# Redesigning a nanobody against a Catalimonadaceae response regulator

The target, a response regulator from Catalimonadaceae or possibly one domain of it: MQSQKITVFVVDDDDTFAATIAAFLTRKGYDVREFYTVEDCMAQLKKETPSLIITDYNFSTDDSNTTNGFQFYSSIKDEYSDIPFIVFSGQDDGGLVLKMVREGIRHYIIKDKNMFSELEASLSEVFEH

The starting nanobody, numbered sequentially along its chain: DVQLVESGGGLVQPGGSLRLSCAASGRSLSEYTMGWFRQAPGKEREFVVAISVGGRTHDAVSLEGRFTISRDNAKNTVYLQINSLRPEDTAVYYCASSLLFSNSLRHYQSAVDYWGQGTLVTVSS

Predicted structure:
Amino acid sequence: MQSQKITVFVVDDDDTFAATIAAFLTRKGYDVREFYTVEDCMAQLKKETPSLIITDYNFSTDDSNTTNGFQFYSSIKDEYSDIPFIVFSGQDDGGLVLKMVREGIRHYIIKDKNMFSELEASLSEVFEH
Amino acid sequence: DVQLVESGGGLVQPGGSLRLSCAASGRSLSEYTMGWFRQAPGKEREFVVAISVGGRTHDAVSLEGRFTISRDNAKNTVYLQINSLRPEDTAVYYCASSLLFSNSLRHYQSAVDYWGQGTLVTVSS
């Protein structure tokens, strides 16, 4: 038996967008777990280790936003340092992007018409090197 | 550290073509996403085109494919071919590098690690 699937965690409170990303990855042969909160994703990390985490940057809250994709990365990077991250965002915040790159994030994708081609390029770098 | 030096700028007529070069020293460009930005007088610096480590290119849609980036890792050099030049293309052109591994450089000029000093392109009106 030579078949194996690479497991990818997708974290986004927008379930339509998460499903869109998961469908794209499933078509590429990945085994995808969808999470709609950071807390649920962190609970699953205790049970299994994915080969890649894809997270949205912005998570909606009913008050002030206290958790985002960079805070998520920062909270787990010391314990799960071998898991690569891809961050999706609807916003172009270059100061924030530079901070993320300096902390070790290499993949930051704007949600626009090019996002799937950029995701495909990021997947190639993560898994083909 | 990386030093980026642009060359090839100058005065051209509308409809003409120009090729800019960006030579790097200090480190290999092969590990960097490379791009070109430009700044017209009185305007903010804007993205022109980028090329990823893997060779994928991405350009600003408003430039209608008139700007083509290429890289020659053996010469540690990046090129910008500009075709069908218009007076609106008059600007200082800057070479840029980033460790951000995607073509997203078009959105994140503050994520640029190293900038060249620029080369002026003037298109007569």

All structures and binding outcomes here were computed, and none was measured experimentally.

## Proline in place of Val53, leucine in place of Asn103, glutamine in place of Asp113

These replacements gave a predicted gain and were carried forward. In CDR3, Asp113 had grazed target Leu98, whereas glutamine packed on target Val101, a greasy surface that plausibly prefers an uncharged neighbour. Pro53 in CDR2 just reached target Glu125, and Leu103 made no lasting contact. The binder's His107 gained a hydrogen bond to target Asp92, although its Ser104 and Arg106 lost their bonds to target Tyr108 and Glu118.

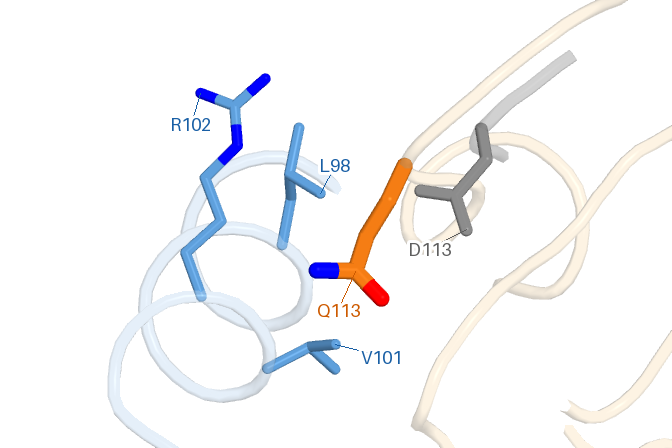
Glutamine (orange) in place of Asp113 (gray), with target Leu98, Val101 and Arg102 (blue). In every panel, a dashed line is a polar contact in that particular model; the text follows the consensus of the predictions, so the two can differ.

## Lysine in place of Pro53, aspartate in place of Leu100, isoleucine in place of His107

The predicted loss was large, and the nanobody could not be placed reliably. In CDR3, Leu100 had lain against target Val101, Arg106 and His107, where aspartate would risk burying a charge. Isoleucine could not reproduce the hydrogen bond to target Asp92.

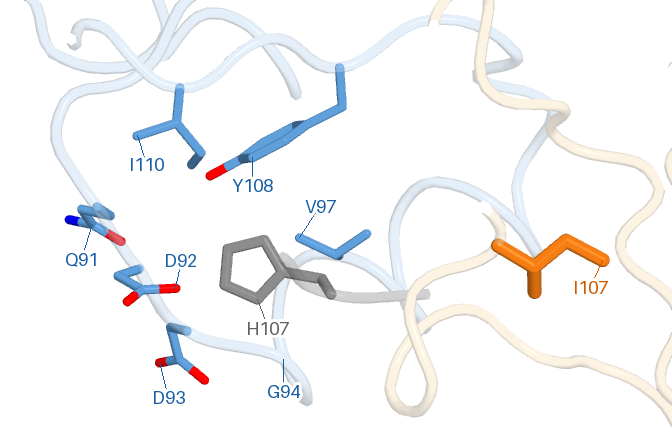
Isoleucine in place of His107, overlaid on the earlier pose, near target Asp92, Val97 and Ile110.

## Tyrosine in place of Ser102, lysine in place of His107, tyrosine in place of Gln113

This CDR3 design was less likely to bind, by the model, and its orientation was uncertain. The histidine ring had fitted against target residues Asp92 to Gly94, Val97 and Ile110. Flexible lysine may have filled that site poorly, though either tyrosine could also have been responsible.

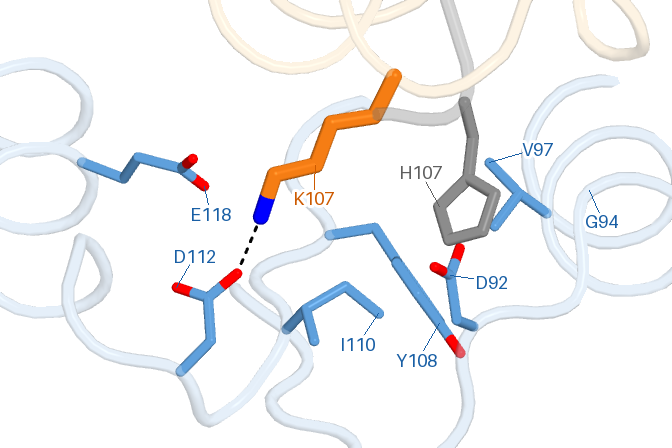
Lysine in place of His107, with target Asp92, Ile110 and Glu118.

## Threonine in place of Pro53, lysine in place of Arg106, isoleucine in place of Gln113

The combination was predicted to be tolerated, but offered no advantage and was dropped. Thr53 hydrogen-bonded to target Glu125. Against that, Lys106 lost arginine's salt bridge to target Asp112, the bond to target Asp92 disappeared, and Ile113 only brushed target Leu98, Val101 and Arg102. These effects may have cancelled.

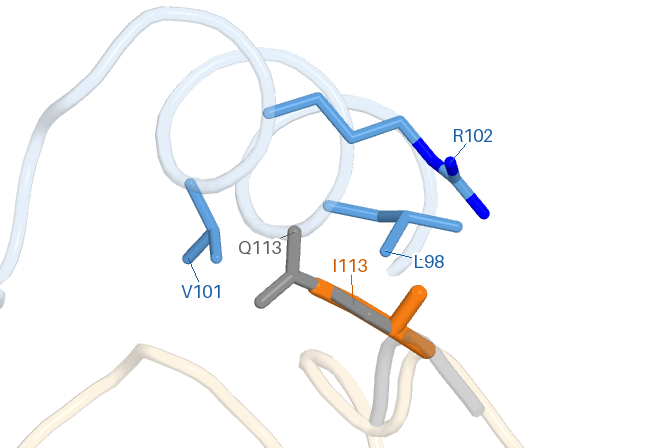
Isoleucine in place of Gln113, with target Leu98, Val101 and Arg102.

## Glutamate in place of Ser52, proline in place of Leu100, glycine in place of Ser102

Predicted binding fell sharply, leaving no dependable pose. Ser52 in CDR2 had sat near target Glu125, which might repel another glutamate. Proline would shorten leucine's reach and constrain the CDR3 backbone, while glycine would loosen it.

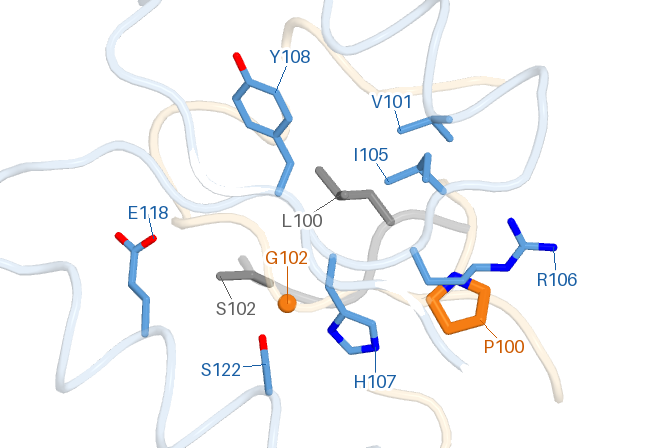
Proline and glycine in place of Leu100 and Ser102, overlaid on the earlier pose, near target Val101, His107 and Glu118.

## Leucine in place of Pro53, asparagine in place of Ser98

The pair was predicted to be very damaging, and the docking became uncertain. Pro53 and CDR3's Ser98 had only skimmed target Glu125 and Val101, respectively, so their contacts did not explain the loss.

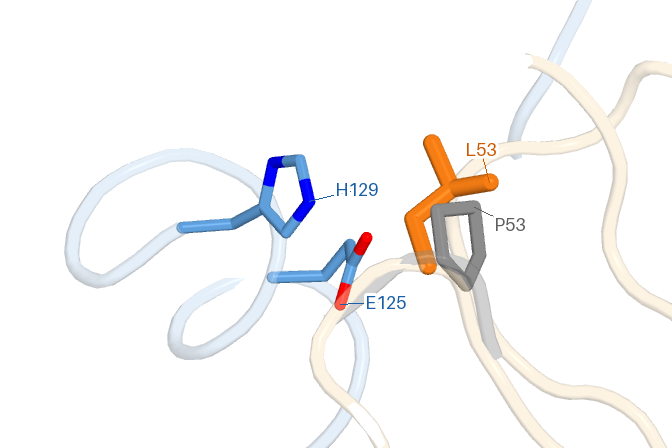
Leucine in place of Pro53, overlaid on the earlier pose, near target Glu125 and His129.

## Aspartate in place of Leu100, histidine in place of Arg106, phenylalanine in place of Ala111

The model rated this CDR3 design far less likely to bind and settled on no clear arrangement. Aspartate again removed leucine's nonpolar surface, and histidine would be a weak partner for target Asp112. Ala111 had lightly met the target helix at Val97, Leu98 and Val101, perhaps with no room for a ring.

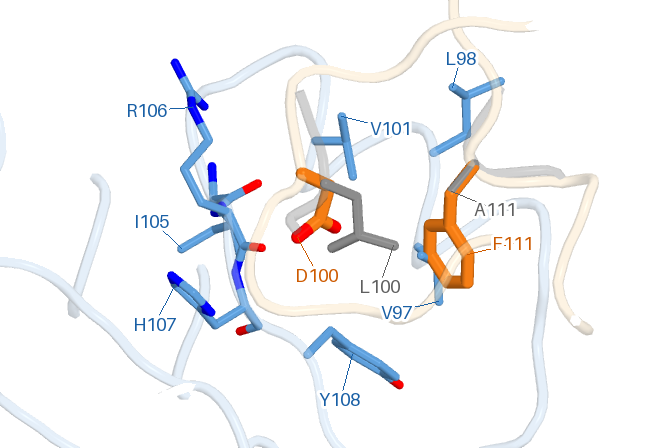
Aspartate and phenylalanine in place of Leu100 and Ala111, overlaid on the earlier pose, near target Val97, Leu98 and Val101.

## Valine in place of Leu99, glycine in place of Leu100

Here there was a predicted loss, without a trustworthy pose. Leu99 had only grazed target Val101 and Arg106, so removing the well-packed side chain at 100 seemed the likelier cause.

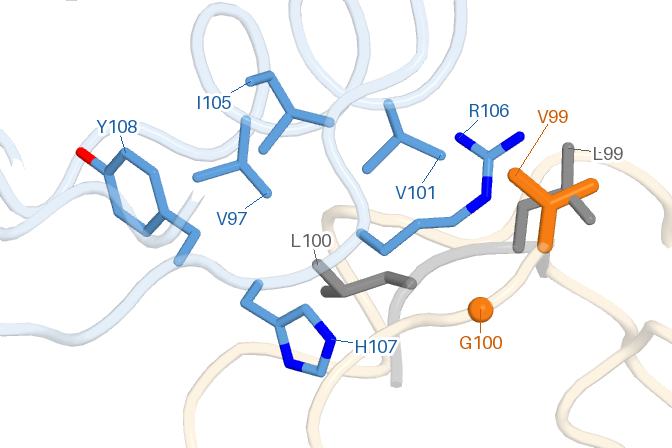
Valine and glycine in place of Leu99 and Leu100, overlaid on the earlier pose, near target Val101 and Arg106.

## Proline in place of Leu100, leucine in place of Phe101, lysine in place of Ser110

A large predicted loss followed, and the binding mode was unresolved. Phe101 in CDR3 had paired its backbone with target Arg106 and packed on target His107, Ala121, Ser122 and Glu125, a span leucine might not cover. Ser110 had rested on target Gly94, possibly too close for lysine.

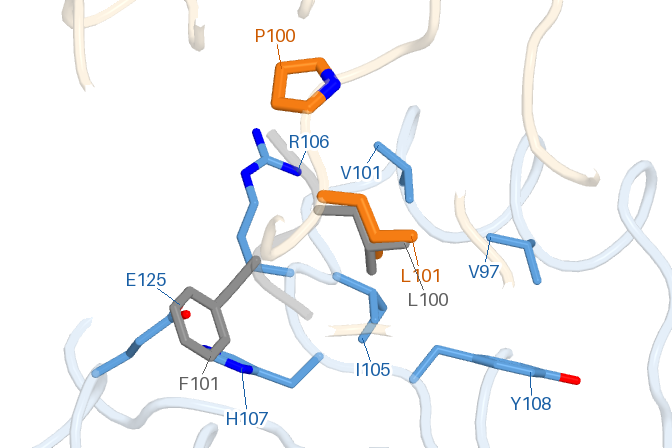
Proline and leucine in place of Leu100 and Phe101, with target Val101, His107 and Glu125.

## Alanine in place of Ser98, glutamine in place of Arg106, arginine in place of Gln113

These CDR3 replacements were predicted to be severely damaging and yielded no convincing complex. Glutamine could not keep the salt bridge to target Asp112, but losing that bridge had been tolerated with lysine. Arg113, bringing charge beside target Val101, was another suspect.

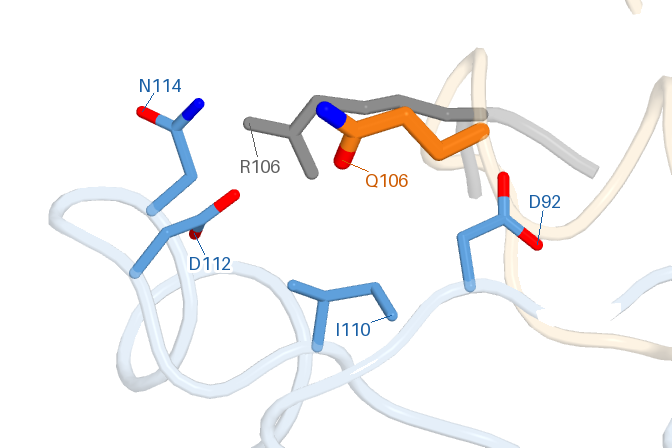
Glutamine in place of Arg106, with target Asp92, Ile110 and Asp112.

## Aspartate in place of Leu99, arginine in place of Ala111

Binding became much less likely, by the model, with no reliable placement. Both CDR3 residues had bordered target Val101, and charges would probably be costly against this hydrophobic stretch of helix.

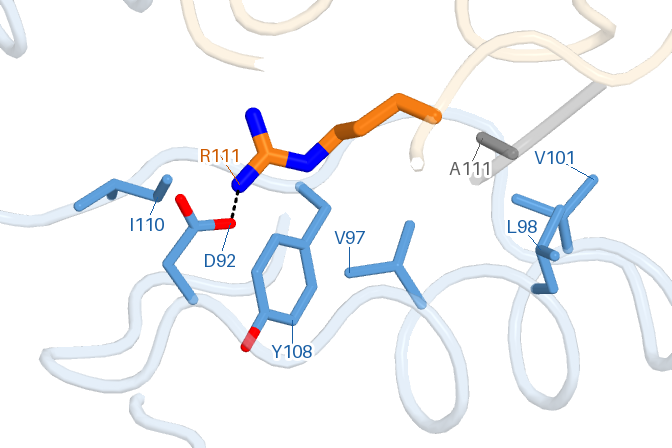
Arginine in place of Ala111, with target Val97, Leu98 and Val101.

## Proline in place of Leu105, arginine in place of His107

This CDR3 pair brought a large predicted gain and became the best design so far. Arg107 gave up histidine's contacts around target Asp92, kept those with target Ile110, and formed a salt bridge with target Glu118. Its long stem and charged tip suited that mixed surface. Pro105 lost leucine's packing on target Tyr108 but may have shaped the loop. CDR2 also engaged further: Pro53's backbone bonded to target His129, and Arg56 packed on target Ser124 and paired with target Glu128. Neither replacement was tested alone.

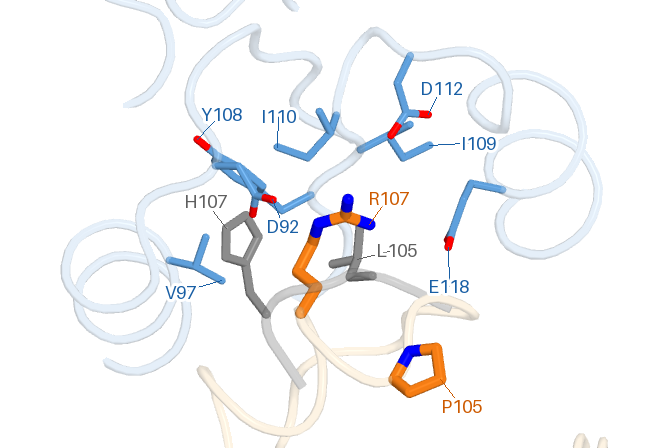
Proline and arginine in place of Leu105 and His107, with target Tyr108, Ile110 and Glu118.

## Asparagine in place of Gly54, tryptophan in place of Ser102, threonine in place of Leu103

Against the Pro105 and Arg107 design, this was a predicted loss. Gly54 in CDR2 had made backbone hydrogen bonds to target Glu125 and His129, whereas asparagine merely packed on His129. Thr103 still lay against target Glu118 and Ala121 but lacked leucine's backbone bond to Glu118, and Trp102 made only glancing contact. New hydrogen bonds elsewhere apparently did not compensate.

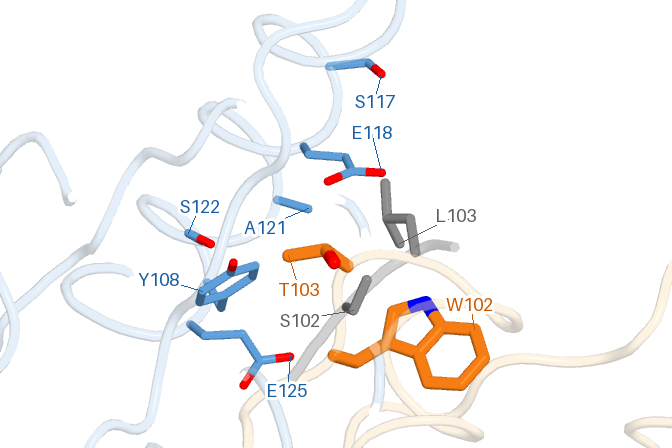
Tryptophan and threonine in place of Ser102 and Leu103, with target Glu118, Ala121 and Glu125.

## Arginine in place of Gly54, glycine in place of Leu103, phenylalanine in place of Arg107

The set was predicted to be damaging. Arg54 bonded to target Glu125 and Glu128, but CDR2's bonds to target His129 were gone. Gly103 scarcely reached target Glu118 and Ala121, and Phe107 found no stable partner. Losing both holds on Glu118 may have outweighed Leu100's added packing and a restored bridge to target Asp112.

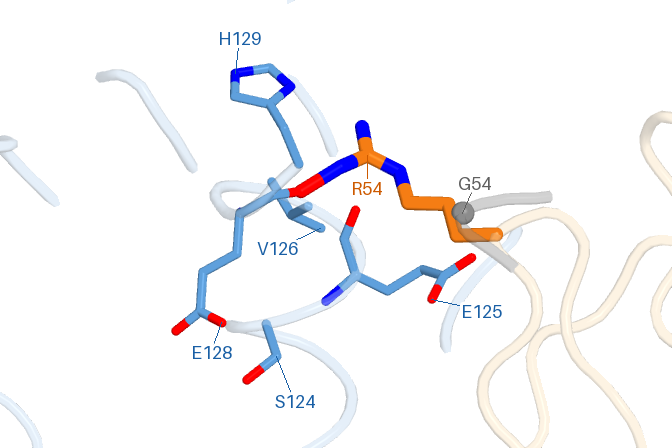
Arginine in place of Gly54, with target Glu125, Glu128 and His129.

## Tyrosine in place of Glu31, tryptophan in place of Leu100

The model predicted a steep loss and could not position the nanobody with confidence. Tyrosine removed the charge through which Glu31 in CDR1 had paired with target Arg106. Tryptophan may have been too bulky for leucine's seat on target Val101 and His107.

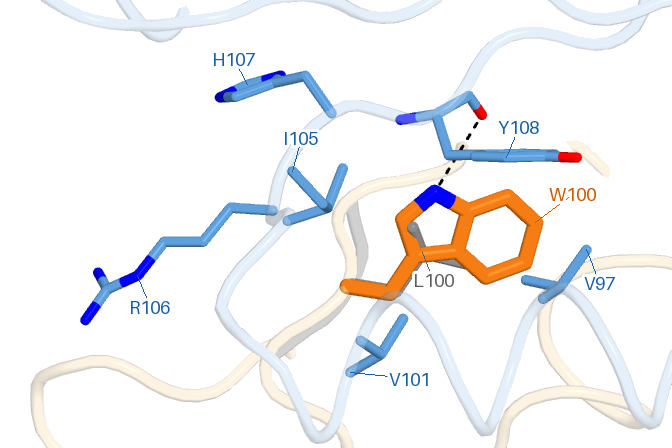
Tryptophan in place of Leu100, with target Val101, Arg106 and His107.

## Phenylalanine in place of Leu100, phenylalanine in place of Ser102

This design was far less likely to bind, by the model, and its pose was doubtful. Position 100 stayed hydrophobic, so shape may have mattered, although a ring at 102, where serine had just reached target Glu118, could equally have interfered.

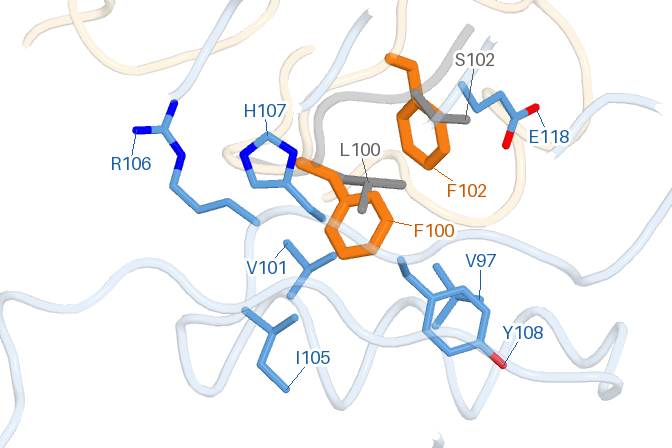
Phenylalanine in place of both Leu100 and Ser102, with target Val101, His107 and Glu118.

## The final design and what the target wants

The best design overall carried Pro53, Leu103, Pro105, Arg107 and Gln113: DVQLVESGGGLVQPGGSLRLSCAASGRSLSEYTMGWFRQAPGKEREFVVAISPGGRTHDAVSLEGRFTISRDNAKNTVYLQINSLRPEDTAVYYCASSLLFSLSPRRYQSAVQYWGQGTLVTVSS

It showed a large predicted gain over the start, with moderate confidence in the interface.

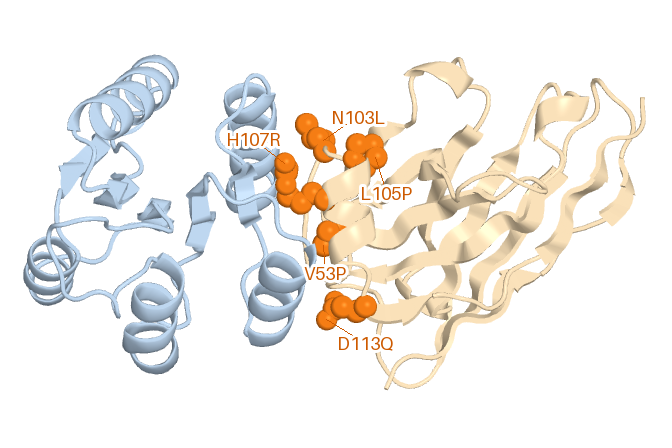
The final complex, with the target pale blue, the binder pale orange and changed side chains as orange spheres.

The predictions favored a hydrophobic CDR3 centre: Leu100 on target Val101 and His107, Phe101 spanning target His107 and the Ala121 to Glu125 helix, and Leu103 on target Glu118 and Ala121. Around it they favored complementary charges, with Arg107 facing target Glu118, Arg56 facing target Glu125 and Glu128, and Glu31 facing target Arg106. Small Ser52 and Gly54 suited CDR2's close hydrogen bonding to the target's C-terminal end, as did small Ser110 against target Gly94 and neutral Gln113 against target Val101.

The predictions argued against charges beside target Val101, bulky residues at binder positions 102 and 111, and replacing Leu100, which accompanied a loss every time. Because replacements always came in groups, these preferences remain inferences.